# Mutations at the interface between a nanobody and a DUF3617 family protein

The target, a DUF3617 family protein from Alphaproteobacteria, presents a surface made mostly of β-strands, where aliphatic and aromatic side chains lie among arginines, small polar residues and glycines. The binder covering this surface is a nanobody (VHH). All structures and binding outcomes here are computed predictions, and none comes from an experiment.

Target sequence, possibly a single domain of the protein: MFGQLRPGTWGIRERGEDRARRVCLRSERDLVQLRHRGQSCRRIVIEDNASAATIQYSCGGSGYGRTSIRRESPDLVQLRTDGFDGGAPFSFEAEGRRVGDCR

Starting nanobody: QVQLQESGGGLVQAGGSLRLSCAASGRTSNIDFMGWFRQAPGKEREFVTAILFIGDITNYADSVKGRFTISRDNAKNTAYLQMNSLKPEDTAVYYCAGNESGSGFSKPMKIYWGQGTQVTVSS

Predicted complex (target, then binder):
């Protein structure tokens, strides 16, 4: 699935939010670890096919997450991520859309 | 609609061992993981360990690696925490956590917490 996404800057908009935050998509980690940005975490592929992926990742004591991504086009994904940031749970859906090149 | 019940806490001397259990009941068919968090007085709750039911994949906080082991019994919807070589700094209330998975893309994960069990390690 991730090899079929265009690299570049992606806007990630959480459901219910007006603004997207920007992420430079250099690797699948950049879409998977939205609440654990910049951390090198262990990842376990639960499912990965042409149109969808489900990845679990663990950052040890910093927490873990499970991210499901559905590809609608090379420039558009729908995602859901749930887990813990330390002891604090998180759970949200988001839309990712490629908006340009990384600088 | 999932209830979690911890058991096995208590008082133990440093260097000793305890085994915690967390039994899940109710609508347990969609549990993805179970794990433990702990909170010492005056500190924030911290992650201790968890097990993912798919593949029985485990992770541990650095402070407990090599001393604590998580396992589970799928038939009983129960997770176990074997705590060995206990230290006074392991003293805390231990909370079981689990989830009801978001089956399919659109269903959110729900997190459930137990009531906690006290573990006290004396020097």
């Amino acid at each position: 699935m991730f090899g079929q996404l265009r690299p570049g800057t992606w806007g990630i908009r959480e459901r219910g939010e007006d603004r997207a935050r920007r992420v430079c998509l250099r690797s699948e980690r950049d879409l998977v670890q939205l609440r654990h940005r910049g951390q090198s975490c262990r990842r376990i592929v639960i499912e990965d096919n042409a149109s969808a992926a489900t990845i679990q990742y663990s950052c040890g004591g910093s927490g873990y997450g499970r991210t499901s991504i559905r590809r609608e086009s090379p420039d558009l994904v729908q995602l859901r991520t749930d887990g813990f940031d330390g002891g604090a749970p998180f759970s949200f859906e988001a839309e990712g859309r490629r908006v340009g090149d990384c600088r | 609609q999932v209830q979690l019940q911890e058991s096995g806490g208590g008082l133990v001397q440093a260097g000793g061992s305890l085994r915690l259990s967390c039994a899940a009941s109710g609508r347990t068919s969609n549990i993805d993981f179970m794990g433990w968090f702990r909170q010492a007085p005056g500190k924030e709750r911290e992650f201790v360990t968890a097990i993912l039911f798919i593949g029985d994949i485990t992770n541990y906080a650095d402070s407990v690696k090599g001393r604590f082991t998580i396992s589970r019994d799928n038939a009983k919807n129960t997770a176990y925490l074997q705590m060995n070589s206990l230290k006074p700094e392991d003293t805390a209330v231990y909370y079981c956590a689990g989830n009801e998975s978001g089956s399919g893309f659109s269903k959110p994960m729900k997190i459930y917490w137990g009531q906690g069990t006290q573990v006290t390690v004396s020097s």

Numbering is sequential along each chain and follows no antibody scheme. Each trial mutates the nanobody and is compared with the parent sequence, the best design up to that point.

At the start, CDR1 reaches target Y64, R66 and F84, while CDR2 lies against target I44, Q56 and S58. CDR3 covers the strands bearing target S68 and R80, and framework aromatics meet target F84 and several glycines.

## CDR2 beside target I44

Trial 1 makes G55->D at a glycine with no steady target contact. In the prediction, this seems not to matter for binding, and the parent sequence stays. The aspartate rests against target I44, while binder F47 loses contact with target G60. A carboxylate probably gains little from a hydrocarbon neighbour.

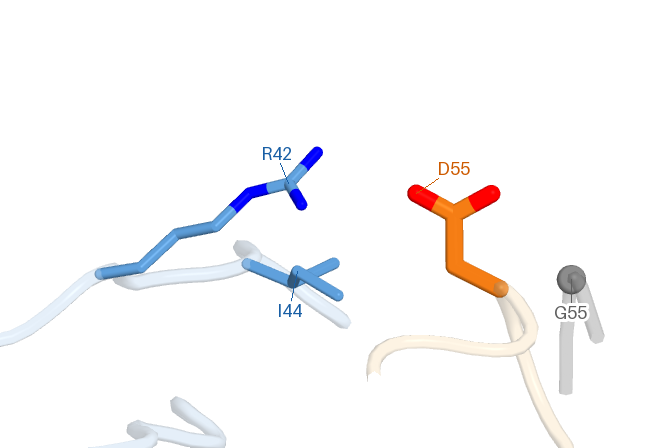
G55->D beside target R42 and I44, with the old residue in gray, the new one in orange and target residues in blue. Dashes in these pictures mark polar contacts in a single prediction; a bond that most other predictions lack is treated as absent in the text.

Trial 2 makes I54->L, where the isoleucine only grazes target I46. With leucine in place, the target is predicted to be engaged about as well as by the parent sequence, which is retained. The leucine lies against target I44, and binder P108 gains contact with target R80. The two isomers plausibly offer similar hydrophobic surface.

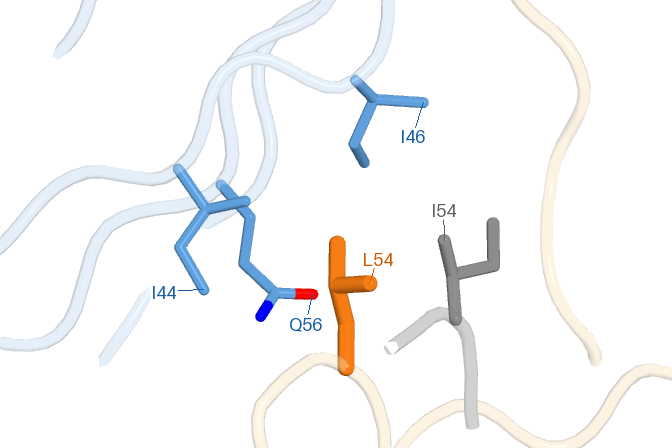
I54->L with target I44, I46 and Q56.

## CDR3 across the strands

Trial 3, F105->G, removes a ring that lies across target S68, R70, Q78, L79 and R80. The binder is expected to bind less tightly, and the mutation is dropped. The variant cannot be placed reliably on the target, so its contacts are unknown. Glycine probably gives up a broad packing surface while loosening the loop.

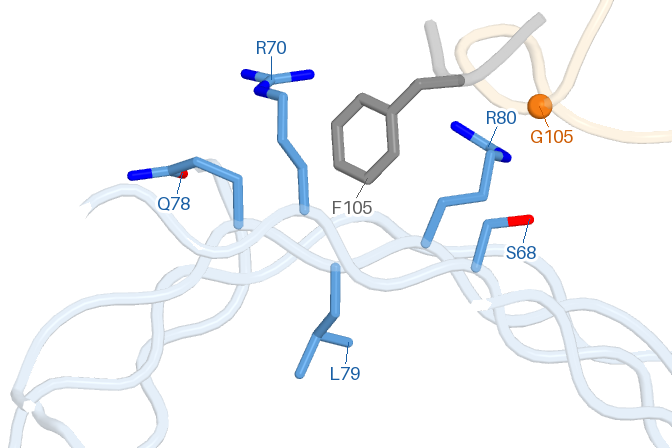
F105->G, laid onto the pose of the parent sequence, with target S68, R70, Q78, L79 and R80.

Trial 4, P108->Y, replaces a proline in marginal contact with target R80, D82 and S91. The mutation seems to hurt predicted binding and is not kept. No dependable binding geometry emerges. Proline may help shape CDR3, or tyrosine may be too large for the site.

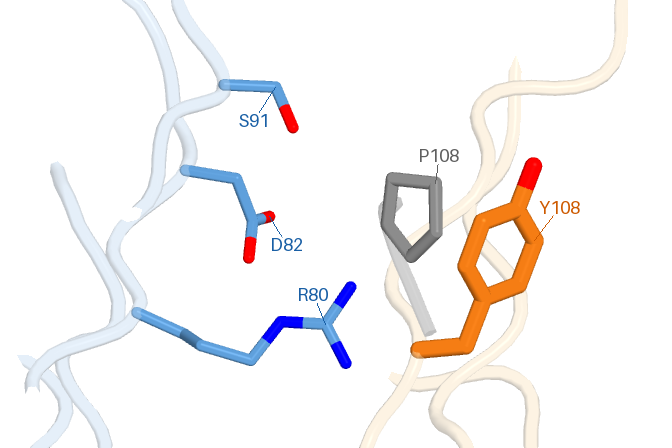
P108->Y with target R80, D82 and S91.

Trial 5, S101->F, changes a serine that has no consistent partner on the target. With phenylalanine in place, the modelled target is engaged better, and this variant becomes the parent sequence. The ring settles against target Y64, R66 and D82, probably filling unused space where aromatic and guanidinium groups suit it. Elsewhere, the backbones of binder I54 and G102 gain hydrogen bonds to target Q56 and D82, respectively. Binder I111 reaches target P89, while binder F47 leaves target G60.

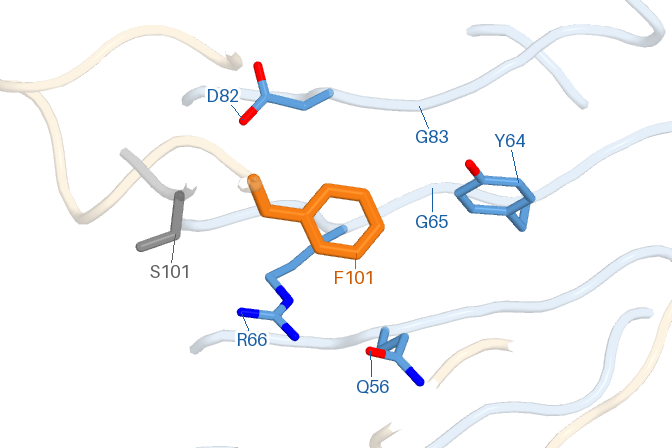
S101->F with target Q56, Y64, G65, R66, D82 and G83.

Trial 6 makes F105->L, where the ring now touches target S68, I69, R70, Q78, L79 and R80. The binder is expected to bind more tightly, and the mutation is carried forward. Leucine keeps the packing against target S68, R70, Q78 and L79, and its backbone forms a hydrogen bond to target R80. The smaller hydrophobic side chain may let the main chain sit better while still covering the patch.

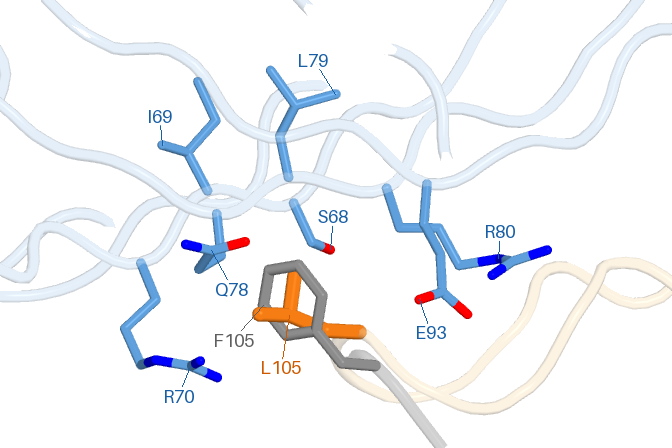
F105->L with target S68, I69, R70, Q78, L79, R80 and E93.

Trial 7, M109->V, replaces a methionine lying along target D82, G83 and F84. This seems to hurt predicted binding severely, so methionine stays. The complex is too uncertain for its contacts to explain the loss. Short, β-branched valine may lack the reach of methionine or strain the loop backbone.

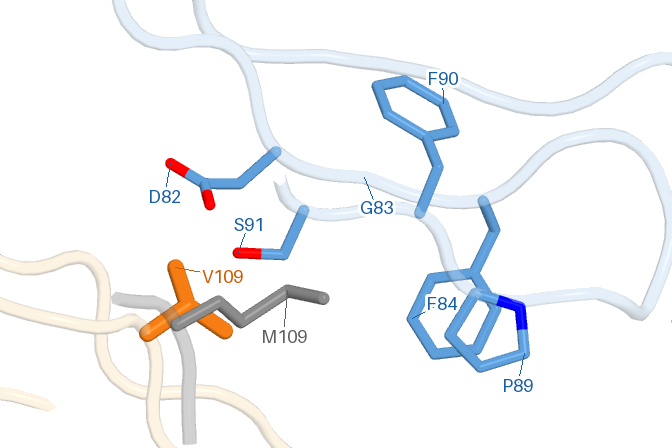
M109->V with target D82, G83, F84, P89, F90 and S91.

## CDR1, CDR2 and the periphery of the interface

Trial 8, D32->W, changes the CDR1 aspartate that forms a salt bridge with target R66. With tryptophan in place, the target is predicted to be engaged less well than by the parent sequence, and aspartate is retained. The indole lies against target R66, which probably does not repay the lost charge pair. Binder F33 gains target F84 and the binder M109 backbone bonds to target D82, but binder F101 loses target Y64 and binder I54 loses its bond to target Q56.

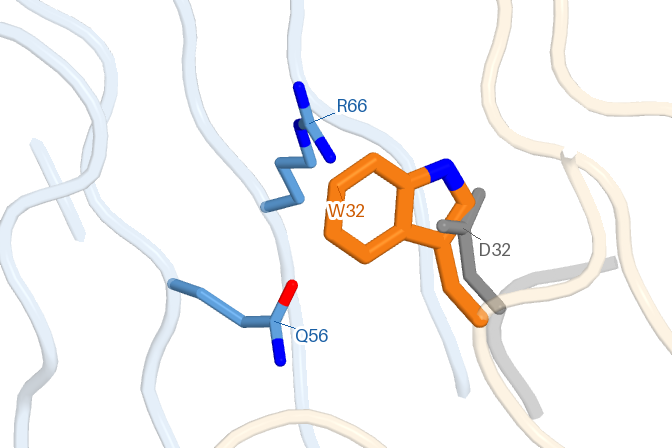
D32->W with target Q56 and R66.

Trial 9, I57->N, replaces a CDR2 isoleucine resting on target R42 and I44. The binder is expected to bind about as tightly, so the parent sequence is unchanged. Asparagine still touches target R42 and exchanges the contact with target I44 for a hydrogen bond to target S58. The bond from binder I54 to target Q56 disappears. The gains and losses appear to balance.

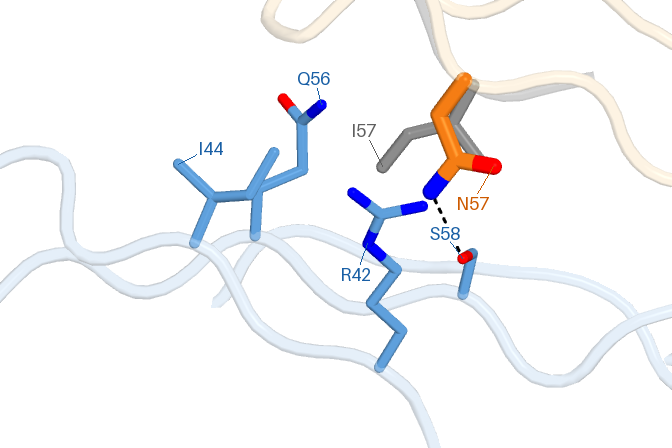
I57->N with target R42, I44, Q56 and S58.

Trial 10, I31->L, alters a CDR1 residue without a stable target contact. The mutation seems to help predicted binding and joins the parent sequence. Leucine has no stable contact either, although the binder M109 backbone gains a hydrogen bond to target D82. Direct contacts do not explain the result, and an effect on loop shape is only a possibility.

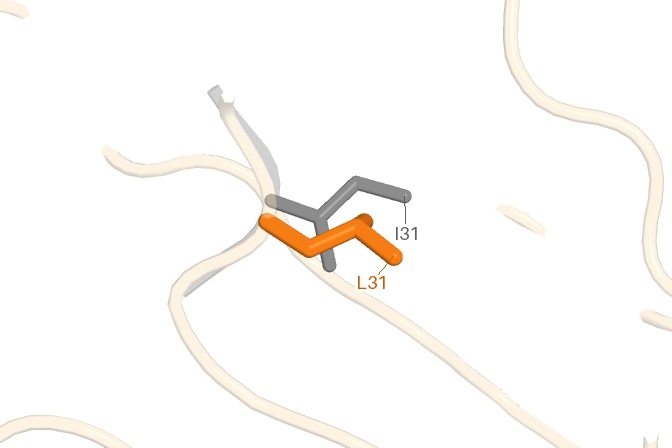
I31->L, with no target residue close enough to be drawn.

Trial 11, S103->P, changes a CDR3 serine that makes no lasting contact with the target. With proline in place, computed engagement is about the same as for the parent sequence, and serine stays. Proline also finds no steady partner, which suggests that this part of the loop tolerates a stiffer backbone without profiting from it.

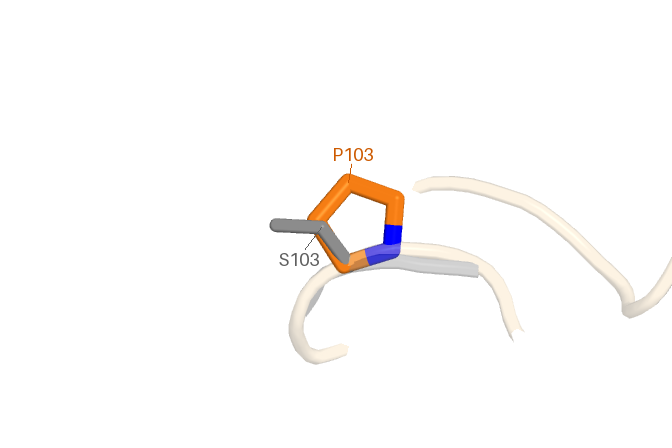
S103->P, with no target residue within drawing distance.

Trial 12 makes G55->D on the current parent sequence, where the glycine now brushes target R42 and I44. The binder is expected to bind less tightly, and glycine is kept. The aspartate forms a salt bridge with target R42 and lies against target I44, and binder F33 gains target F84. However, hydrogen bonds from binder I54 to target Q56 and from binder N99 to target Y64 are lost. Neither bond featured in the starting interface, which may be why the same mutation was neutral in trial 1.

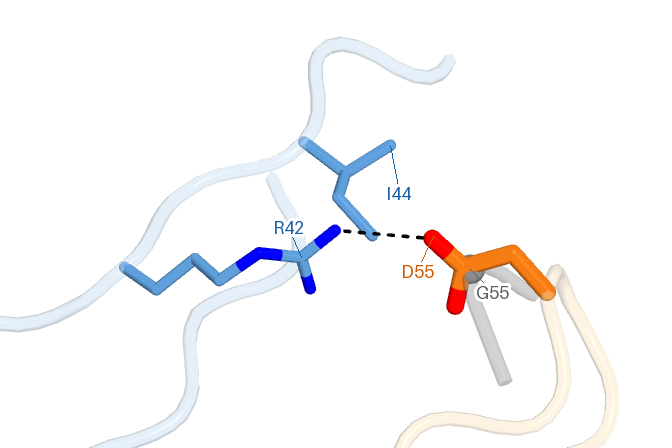
G55->D with target R42 and I44.

## CDR3 near target R66 and R80

Trial 13, F101->Q, replaces the ring seated against target Y64, R66 and D82. The mutation seems to hurt modelled binding and is set aside. Glutamine touches and hydrogen-bonds to target R66 but leaves the other partners, and the binder M109 backbone loses its bond to target D82. Taken with the original serine, this suggests that broad aromatic packing suits the site better than a polar group.

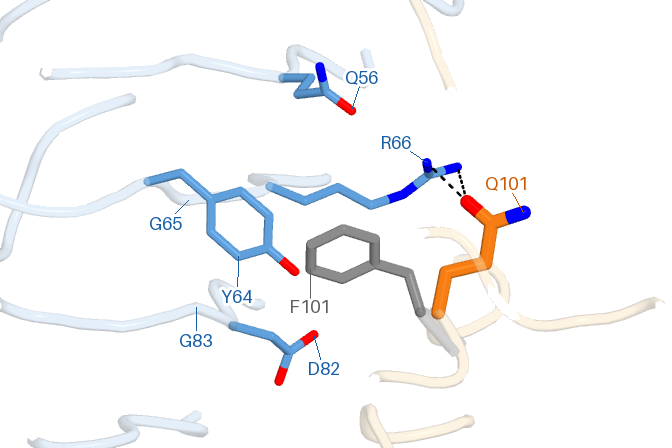
F101->Q with target Q56, Y64, G65, R66, D82 and G83.

Trial 14, L105->S, changes the leucine that covers target S68, R70, Q78 and L79 and bonds through its backbone to target R80. With serine in place, the target is predicted to be engaged less well, so leucine remains. Serine only skims target S68, R70, R80 and E93. A new backbone hydrogen bond from binder G104 to target S68 apparently cannot replace the lost interactions.

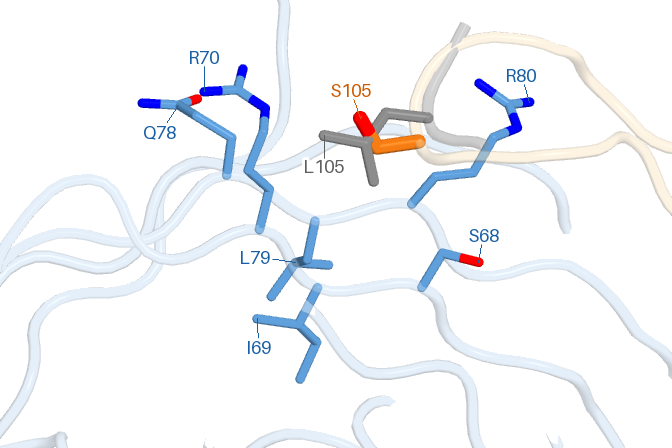
L105->S with target S68, I69, R70, Q78, L79 and R80.

Trial 15, L105->Y, starts from the same leucine and the same contacts. The binder is expected to bind less tightly, and the parent sequence stands. Tyrosine keeps the backbone bond to target R80 but not the packing, and the bonds from binder N99 to target Y64 and binder M109 to target D82 disappear. Leucine seems to fit this patch best, with glycine and serine too small and the aromatic rings harder to accommodate.

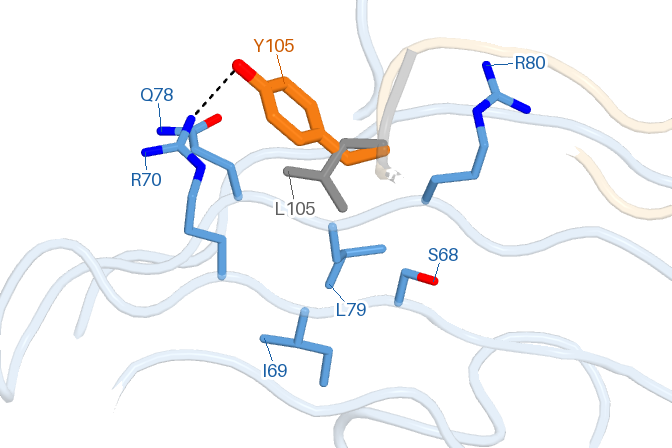
L105->Y with target S68, I69, R70, Q78, L79 and R80.

## CDR2 facing target Q56 and Y64

Trial 16, L52->A, shortens a side chain that presses on target Q56 and Y64. The mutation seems to help predicted binding and enters the parent sequence. Alanine scarcely reaches target Q56, and binder I54 loses both its contact with target I46 and its bond to target Q56. In exchange, binder F33 meets target Q56, binder A50 meets target Y64, and binder N59 hydrogen-bonds to the backbone of target G60. Removing bulk probably lets these neighbours approach the strands.

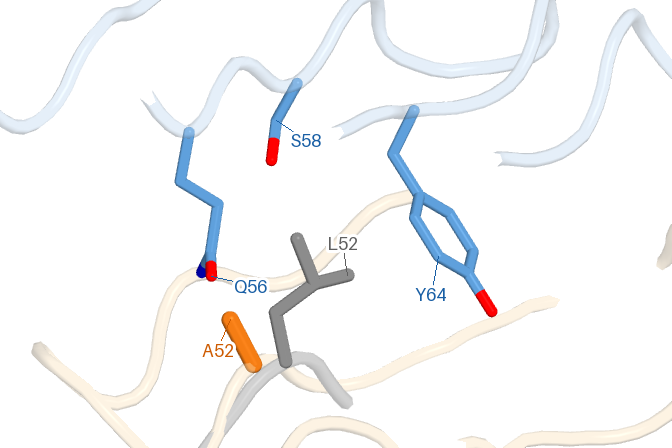
L52->A with target Q56, S58 and Y64.

Trial 17, A50->I, enlarges the alanine now touching target Y64. With isoleucine in place, predicted engagement is worse than for the parent sequence, and alanine is kept. Isoleucine still contacts target Y64, and binder R45 gains a hydrogen bond to the backbone of target G87. However, binder N59 loses its bond to target G60, and binder M109 loses its bond to target D82 and its contact with target P89. The added bulk may shift the nanobody out of its close fit.

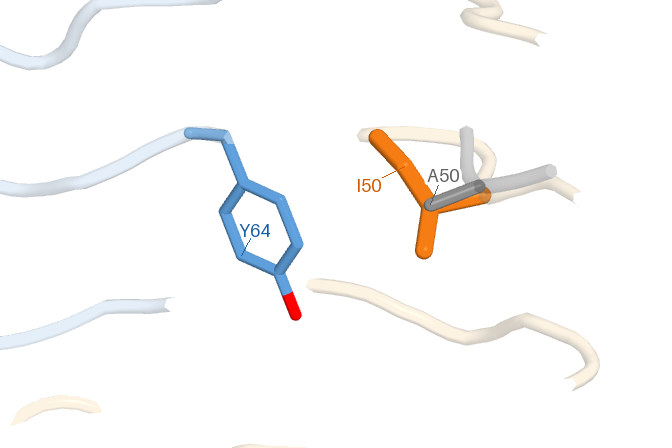
A50->I with target Y64.

## The interface as a whole

The best design overall is the one from trial 16. It carries I31->L/L52->A/S101->F/F105->L and is predicted to bind far better than the starting nanobody, with a confidently modelled interface.

Final nanobody: QVQLQESGGGLVQAGGSLRLSCAASGRTSNLDFMGWFRQAPGKEREFVTAIAFIGDITNYADSVKGRFTISRDNAKNTAYLQMNSLKPEDTAVYYCAGNEFGSGLSKPMKIYWGQGTQVTVSS

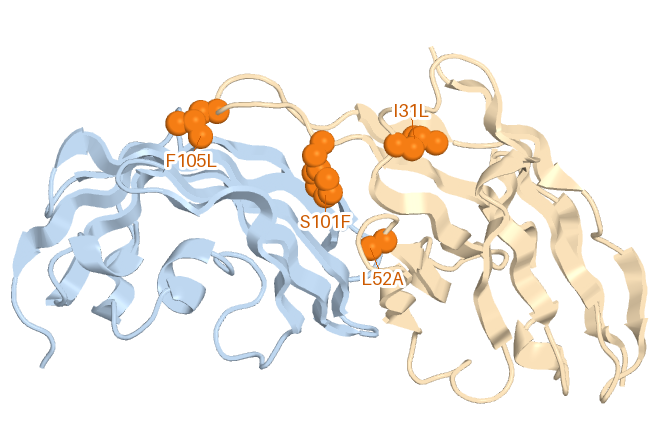
The final complex, with the target in pale blue, the binder in pale orange and the side chains that differ from the start as orange spheres.

The predictions favor a binder whose CDR3 lays well-fitted hydrophobic side chains across the strands. These are an aromatic ring at position 101 against target Y64, G65, R66 and D82, leucine at 105 against target S68, R70, Q78 and L79, and methionine at 109 along target D82, G83 and P89. Backbone hydrogen bonds from binder positions 105 and 109 reach target R80 and D82. Outside CDR3, the predictions favor aspartate at 32 to pair with target R66, small residues at 50 and 52 facing target Y64 and Q56, and leucine at 31, for reasons that remain unclear. Binder F33, F37, F47, N59, Y60, N99 and I111 also line the interface, but their alternatives are untested.

The changes to avoid, according to the predictions, are polar residues at binder position 101, very small or aromatic residues at 105, valine at 109, and bulky replacements at 32, 50 and 108. Positions 54, 57 and 103 tolerate the substitutions tried, without gain. Glycine is preferred to aspartate at 55, where even a new salt bridge comes with weaker predicted binding and the loss of hydrogen bonds elsewhere.